Reshaping a minibinder against a HicA family toxin

The binder covers a surface of strands, loops and one helix face on a type II toxin-antitoxin system HicA family toxin from the Patescibacteria group. Nonpolar side chains lie there among serines and threonines, with lysines, histidines and acidic residues nearby.

Target sequence: MSEFCFPSKRKKIVKALKKLGLSIENGAKHDFAKCIHNGKKTTIPRHKEIKREIVESIASFLLDKDFERQKLLDLLK

Starting binder, 82 residues: GIEEHLSNAQLISRSSALLAALEERVRGDKDLRDIAAALRDEYEKAKAADDSDGLRNIYSMLRSFGRAVGPNNPEIRRLINQ

Co-folded model of the target and the binder:
Amino acid sequence: MSEFCFPSKRKKIVKALKKLGLSIENGAKHDFAKCIHNGKKTTIPRHKEIKREIVESIASFLLDKDFERQKLLDLLK
Amino acid sequence: GIEEHLSNAQLISRSSALLAALEERVRGDKDLRDIAAALRDEYEKAKAADDSDGLRNIYSMLRSFGRAVGPNNPEIRRLINQ
């Protein structure tokens, strides 16, 4: 069972992503969180409430990029 | 990850199949459809530009999204684990 299967607020997710070293890019249609060090990015919804599948998708992406699991839990949960 | 070892053609083939499966999987959920649409847009831009780094990034995002929305979907699991 995923440890990241929970809903959150966009503001909390953005704050966590910034602490992890990602910046927010506001595109014309979509927003992205882009890693300053490697340029990899993932999509971020624009609405205030972020459902659990989306939180899990972001976390899964970051785990694949070797971000530390406990640090992700501390910041996102 | 695995995407680092794939050619542009392999990334396109895998991403195209995975996008189609994900679009169908999330058809009933507007918020998830919006994510799939964003991934489709970025994929089409990267493909048109033959952007290898972009294609690798998109494929990685598709796999992560698929793990989150289709953990028990046999077709999505197969496409992720190729």
């Amino acid at each position: 069972m995923s440890e990241f299967c929970f809903p959150s607020k966009r503001k909390k997710i953005v704050k966590a992503l910034k602490k992890l070293g990602l910046s927010i890019e506001n595109g014309a249609k979509h927003d992205f969180a882009k890693c300053i060090h490697n340029g990899k990015k993932t999509t971020i919804p624009r609405h205030k409430e972020i459902k659990r599948e989306i939180v899990e998708s972001i976390a899964s992406f970051l785990l694949d990029k070797d971000f530390e699991r406990q640090k992700l839990l501390d910041l996102l949960k | 990850g695995i995407e680092e070892h794939l050619s542009n053609a392999q990334l396109i083939s895998r991403s195209s199949a995975l996008l189609a499966a994900l679009e169908e999987r999330v058809r009933g959920d507007k918020d998830l459809r919006d994510i799939a649409a964003a991934l489709r847009d970025e994929y089409e831009k990267a493909k048109a530009a033959d952007d290898s780094d972009g294609l690798r990034n998109i494929y990685s995002m598709l796999r992560s999204f698929g793990r989150a929305v289709g953990p028990n979907n046999p077709e999505i699991r197969r496409l992720i684990n190729q």

All structures and binding outcomes here are computer predictions, not measurements.

From the binder's second helix, L32 and I35 rest against target I54, and E42 forms a salt bridge with target K41. From its third helix, M61 and S64 meet target F61. Each variant is made from and compared with the template, the best design so far. Replacements always refer to the binder.

E42->Q + M61->F is predicted to destabilize the complex severely. No reliable bound arrangement emerges. Glutamine removes the charge that pairs with target K41, while phenylalanine puts a rigid ring where a flexible methionine fits against target T42 and F61. Either could be responsible.

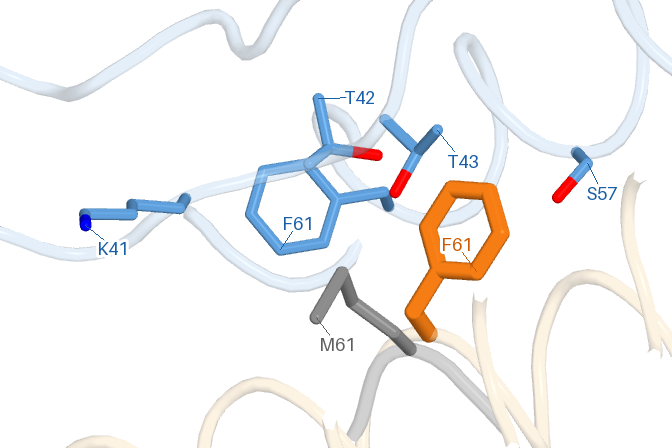
M61->F beside target K41, T42, T43, S57 and F61, with the old side chain gray, the new one orange and target residues blue. Dashes in these pictures mark polar contacts in a single prediction; a bond that most other predictions lack is treated as absent in the text.

E4->R is expected to hurt. The glutamate only grazes target K40, the arginine finds no lasting partner, and binder L32 loses contact with target K51. A positive charge may be unwelcome near the lysine at target position 40.

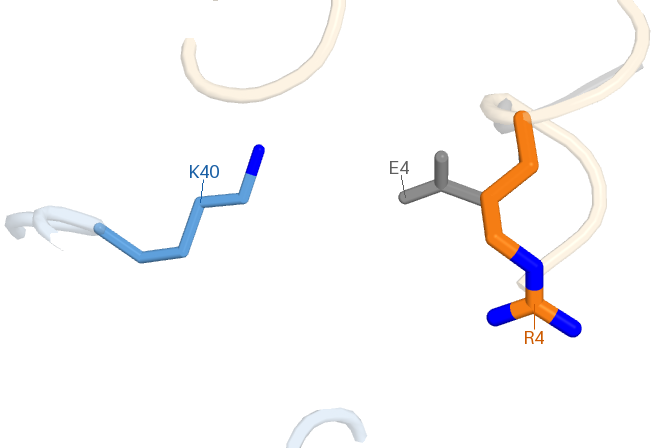
E4->R near target K40.

For N57->Q + S64->L, the predicted effect is strongly negative. In the template, binder N57 and S64 hydrogen-bond to the backbone of target K41 and F61, respectively; the variant cannot be placed with confidence. Glutamine's extra length may spoil the first bond, and leucine has no hydroxyl for the second.

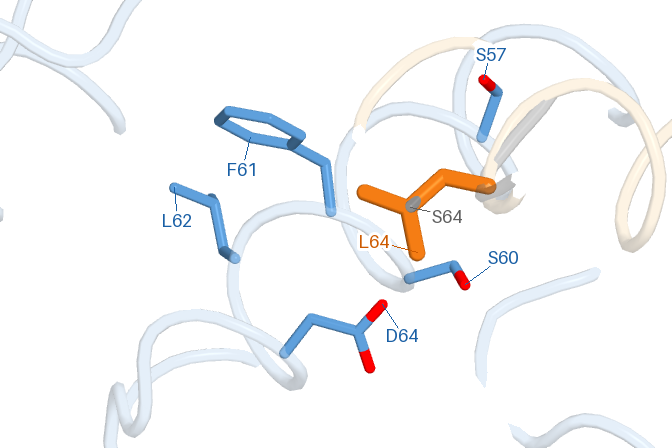
S64->L, laid onto the template's pose, with target S57, S60, F61, L62 and D64.

R67->Q is predicted to destabilize the complex. Arginine makes a salt bridge with target D64 and a hydrogen bond with target S60, whereas glutamine merely brushes that serine. Binder S60 gains a hydrogen bond to target D64, but binder E3 now lies near the same acid, so the local charge balance may suffer in this template.

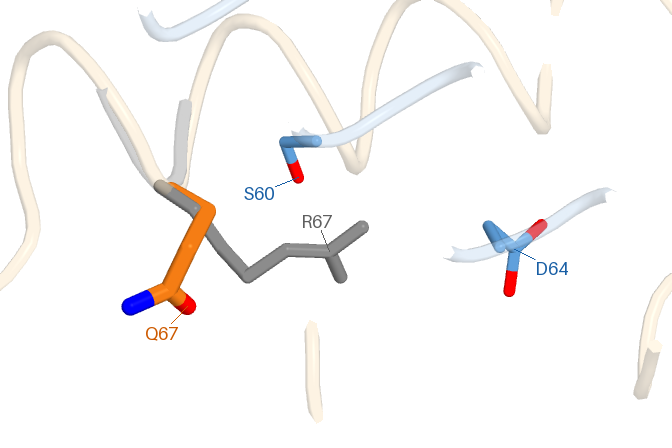
R67->Q with target S60 and D64.

N57->D + S64->H is expected to hurt badly, and it yields no dependable binding geometry. Both backbone-bonding positions change again. Aspartate lacks asparagine's hydrogen-bond donor and histidine is much larger than serine, but this pair alone cannot tell which matters.

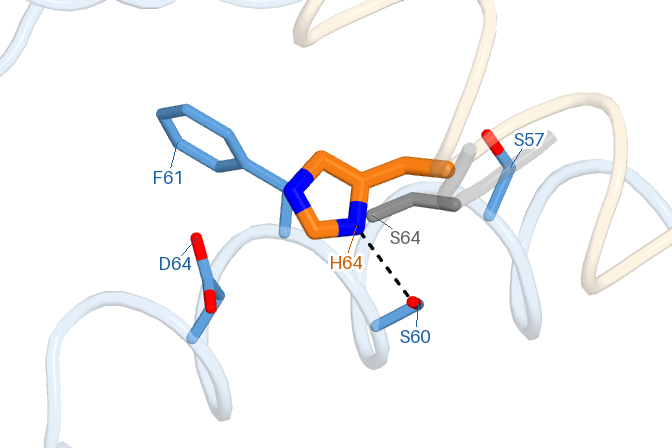
S64->H with target S57, S60, F61 and D64.

I58->L has a positive predicted effect, and this variant becomes the template. Neither side chain holds a contact with the target. Elsewhere, binder D41 comes to rest on target H30 while binder L32 leaves target K51. A small adjustment of the binder's helices is plausible, though the contacts do not establish a cause.

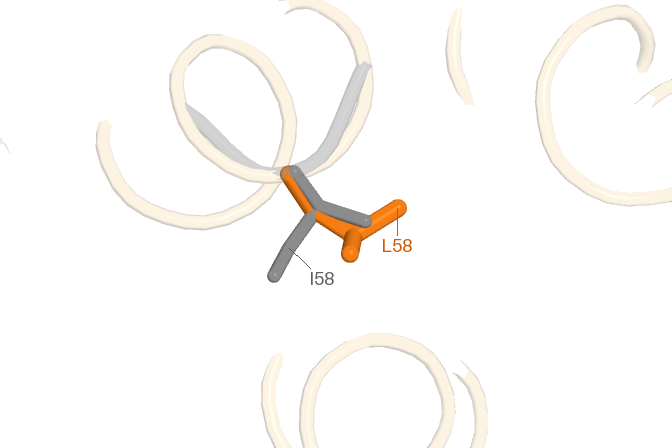
I58->L, with no target residue close enough to draw.

I35->F + L39->H is predicted to stabilize the complex, and both replacements are carried forward. Phenylalanine keeps isoleucine's contacts with target P45 and I54 and also reaches target T43 and S57. Binder position 39 only skims target T43, before and after. The ring's broader coverage is the likelier explanation, although neither replacement is tested alone.

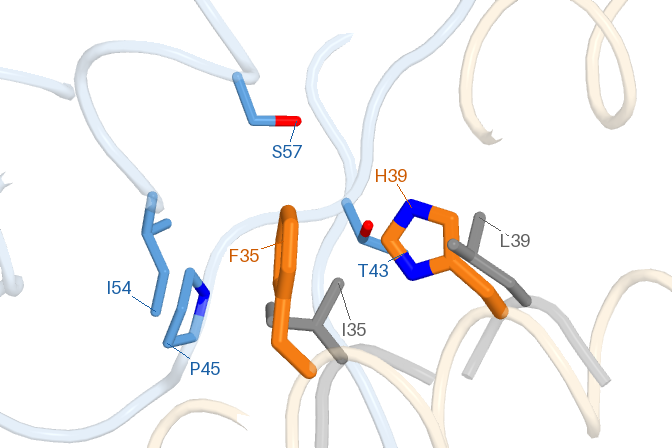
I35->F + L39->H with target T43, P45, I54 and S57.

A68->T is expected to hurt. Threonine retains alanine's contacts with target E56 and S57 and adds target E53, so touching more is not necessarily better. Its branched side chain suits a helix less well and may fit this spot awkwardly.

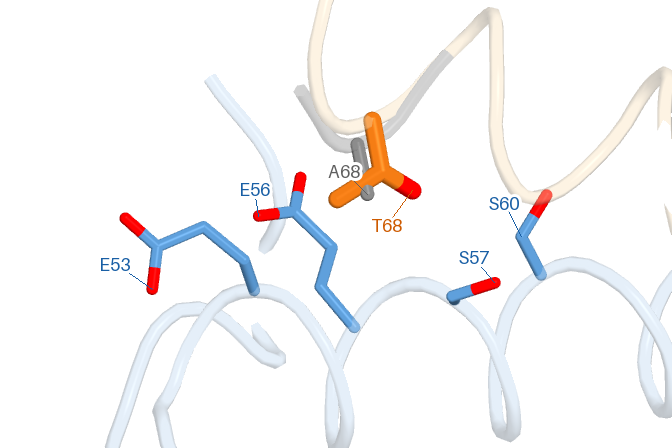
A68->T with target E53, E56, S57 and S60.

With A68->M, the predicted effect is strongly negative. Methionine still lies against target E56 and S57, but other contacts shift. Despite some gains, binder F35 loses its contact with target S57, binder F65 its backbone hydrogen bond to that serine, and binder M61 its contact with target T42. Extra bulk here appears to displace the neighboring interface.

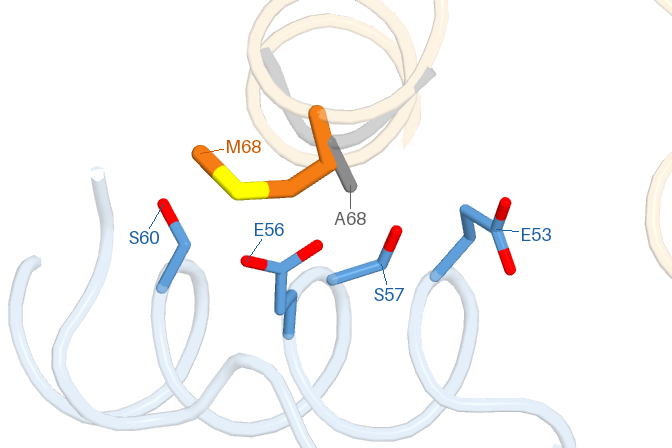
A68->M with target E53, E56, S57 and S60.

R27->K + R67->Q leaves predicted binding about the same, and the template stays. Binder position 27 has no steady partner either way, while glutamine again gives up the bonds to target S60 and D64. The cost of losing this arginine apparently depends on context, whether the newer template or the accompanying lysine.

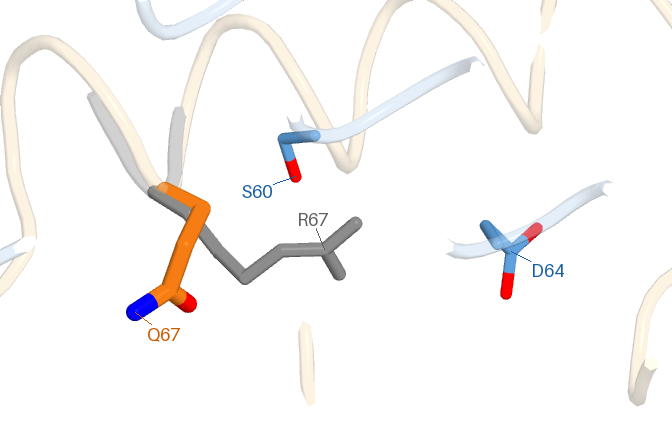
R67->Q beside target S60 and D64.

S60->A is expected to make little difference and is not kept. Alanine preserves the contact with target F61 but cannot hydrogen-bond to target K65. That bond may be worth little, or a new salt bridge from binder E4 to target K40 may offset its loss.

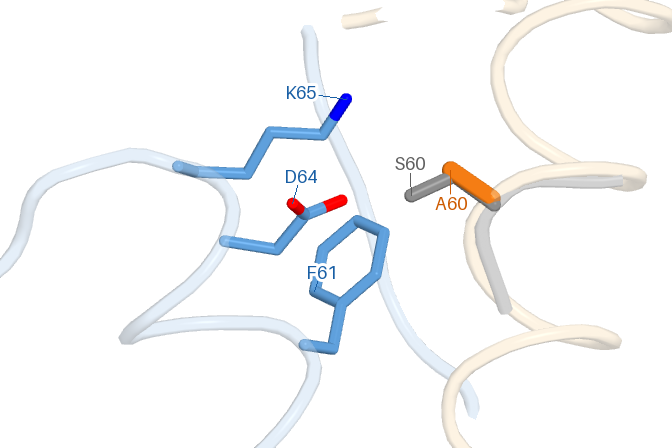
S60->A with target F61, D64 and K65.

The predicted effect of E3->P + F65->N is roughly neutral, so neither is retained. Proline removes a salt bridge to target K65. Asparagine hydrogen-bonds to target S57, which phenylalanine engages through a backbone bond. Binder H39 gains a hydrogen bond to target T43 as binder N57 loses packing against target K41, so gains and losses may cancel.

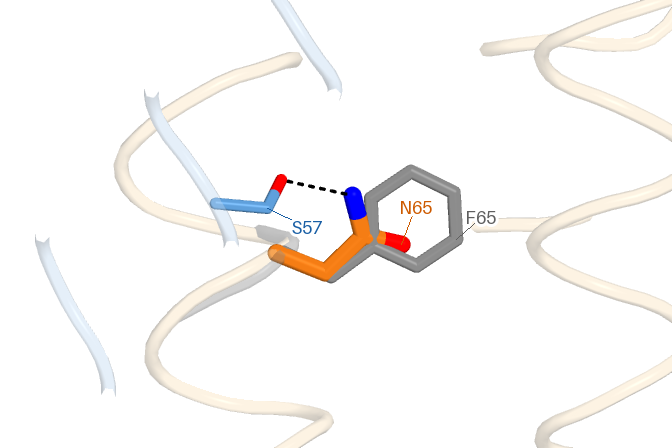
F65->N with target S57.

L32->N + F65->Y is predicted to destabilize the complex greatly. No convincing docked structure remains. Asparagine replaces a leucine that covers target E53 and I54, plausibly weakening a nonpolar patch, but tyrosine's added hydroxyl could also interfere.

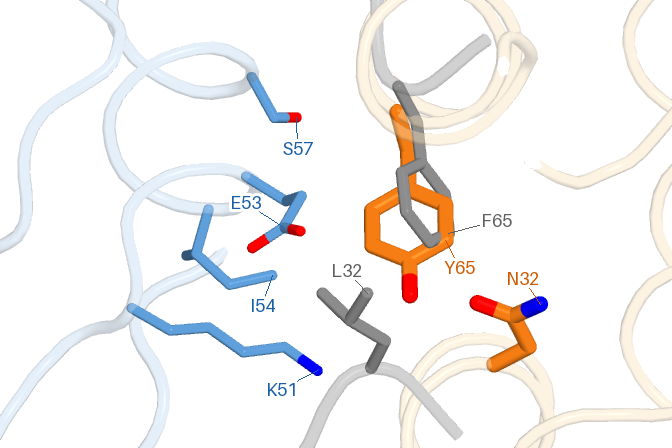
L32->N + F65->Y with target K51, E53, I54 and S57.

S64->H alone is expected neither to help nor to hurt appreciably, and the template is unchanged. Histidine trades serine's bond to the backbone of target F61 for hydrogen bonds to target S60 and D64, both of which binder R67 releases. This tolerance points to N57->D as the likelier cause of the earlier pair's large loss, although the templates differ.

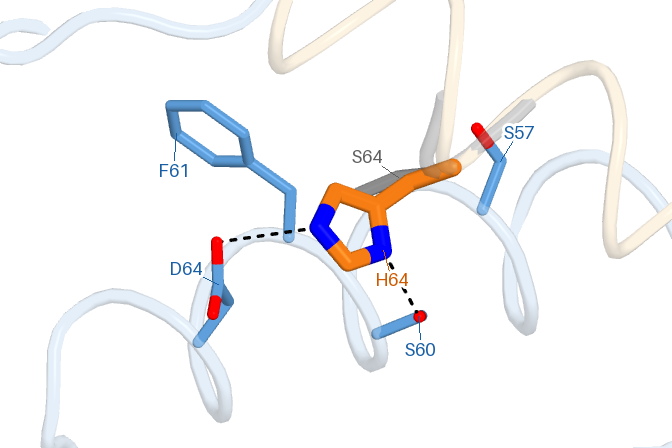
S64->H beside target S57, S60, F61 and D64.

E3->L + A38->F has a negative predicted effect. Leucine forfeits the salt bridge to target K65. Phenylalanine stays on target H30 but exchanges target T43 for P45, and binder D31 loses target H47. Since the same salt bridge disappears without net cost in the proline variant, crowding at binder position 38 is the stronger suspect.

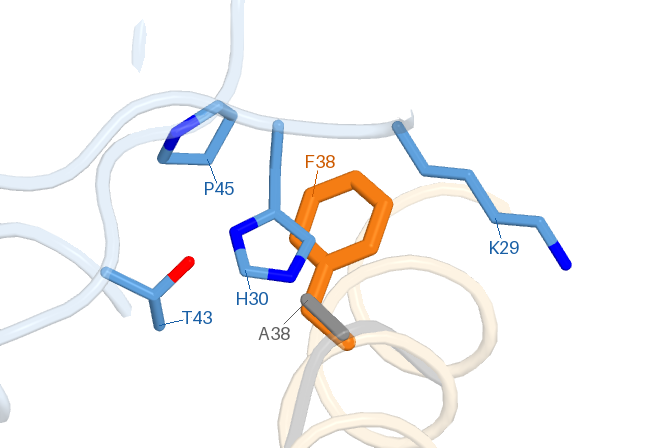
A38->F with target K29, H30, T43 and P45.

G1->S + K47->A is expected to help, and both enter the template. Neither position makes a lasting contact with the target, before or after, so the interface offers no explanation. Alanine may favor the binder's second helix, but its contribution cannot be separated from serine's.

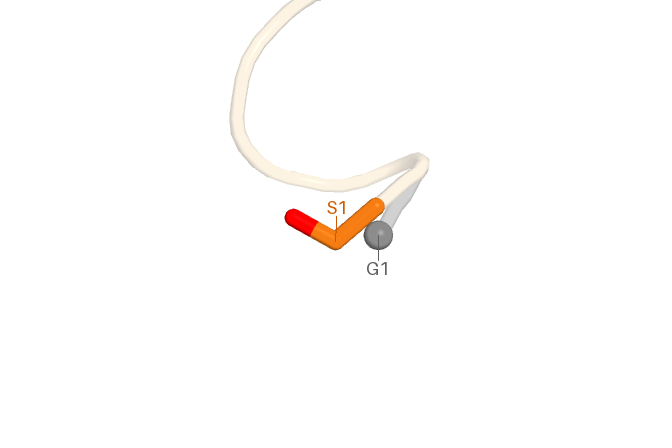
G1->S, with no target residue near enough to show.

For S64->H + R67->M, predicted stability hardly changes, and the pair is set aside. Methionine abandons arginine's bonds to target S60 and D64, while histidine hydrogen-bonds to both. The two binder positions seem to offer alternative ways of serving the same polar patch.

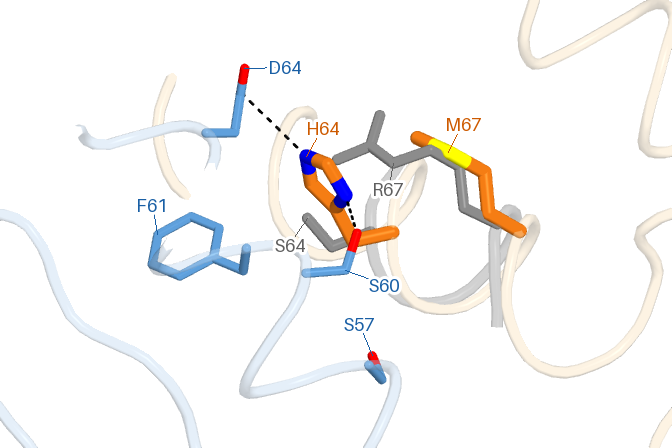
S64->H + R67->M with target S57, S60, F61 and D64.

F35->L + A68->N is expected to hurt severely, leaving the binder's placement uncertain. Leucine removes the ring spanning target T43, P45, I54 and S57, and asparagine enlarges the side chain facing target E56 and S57. The result fits the other enlargements of binder A68, though losing the ring may contribute.

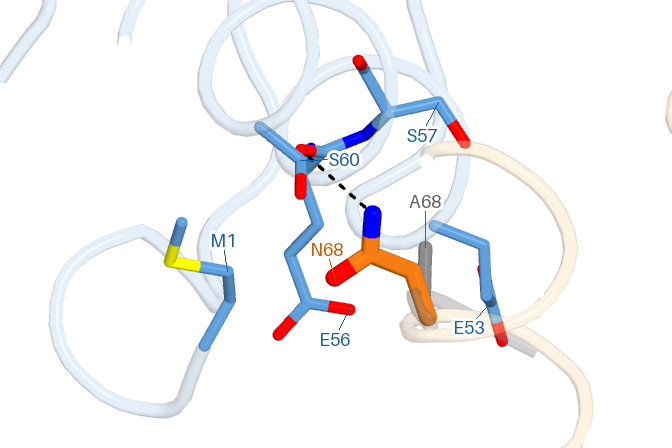
A68->N with target M1, E53, E56, S57 and S60.

A38->R + F65->M is predicted to destabilize the complex. Arginine keeps alanine's contacts with target H30 and T43 and adds a hydrogen bond to the histidine, while methionine preserves the backbone bond to target S57. Binder F35, however, loses target T43. A large residue at binder position 38 may again disturb its neighbors, though methionine cannot be cleared.

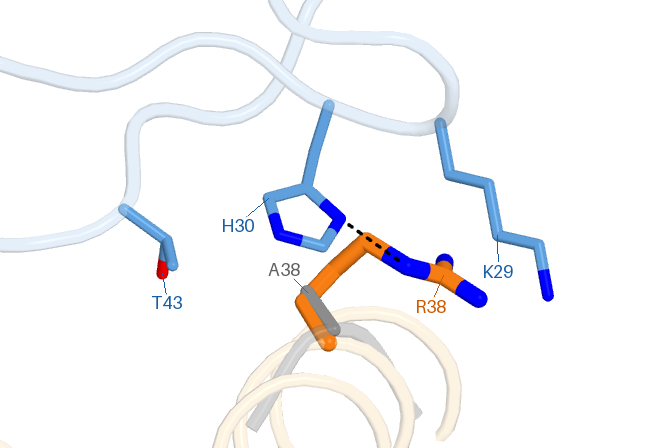
A38->R with target K29, H30 and T43.

The best design overall carries G1->S + I35->F + L39->H + K47->A + I58->L. Its predicted binding is far better than that of the starting binder, and its interface is modelled with confidence.

Final sequence: SIEEHLSNAQLISRSSALLAALEERVRGDKDLRDFAAAHRDEYEKAAAADDSDGLRNLYSMLRSFGRAVGPNNPEIRRLINQ

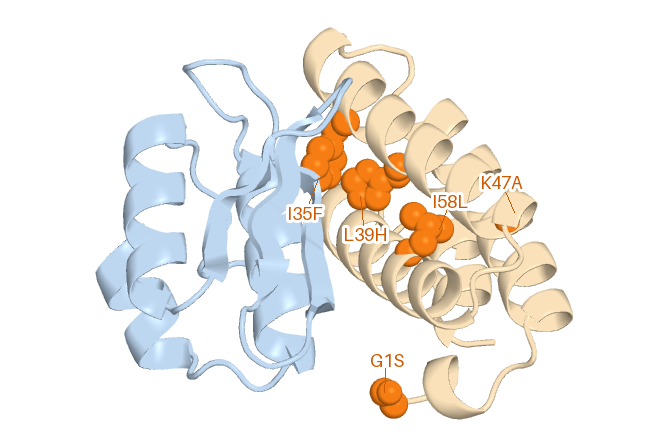
The final complex, with the target pale blue, the binder pale orange and side chains that differ from the start as orange spheres.

The predictions favor a nonpolar center, with binder L32 and an aromatic F35 over target I54, and a flexible M61 against target T42 and F61. Around it, they favor keeping binder E42 paired with target K41 and binder N57 bonded to that lysine's backbone. These preferences come from paired replacements, so each is tentative. Leucine is favored at binder position 58, even without a direct contact.

Binder positions 60 and 64 accept some change, and arginine at 67 suits target S60 and D64 without always being needed. Alanine is preferred at binder position 68 and probably at 38. The predictions argue against bulk at those two sites, even when it adds contacts, and against arginine at binder position 4, near target K40.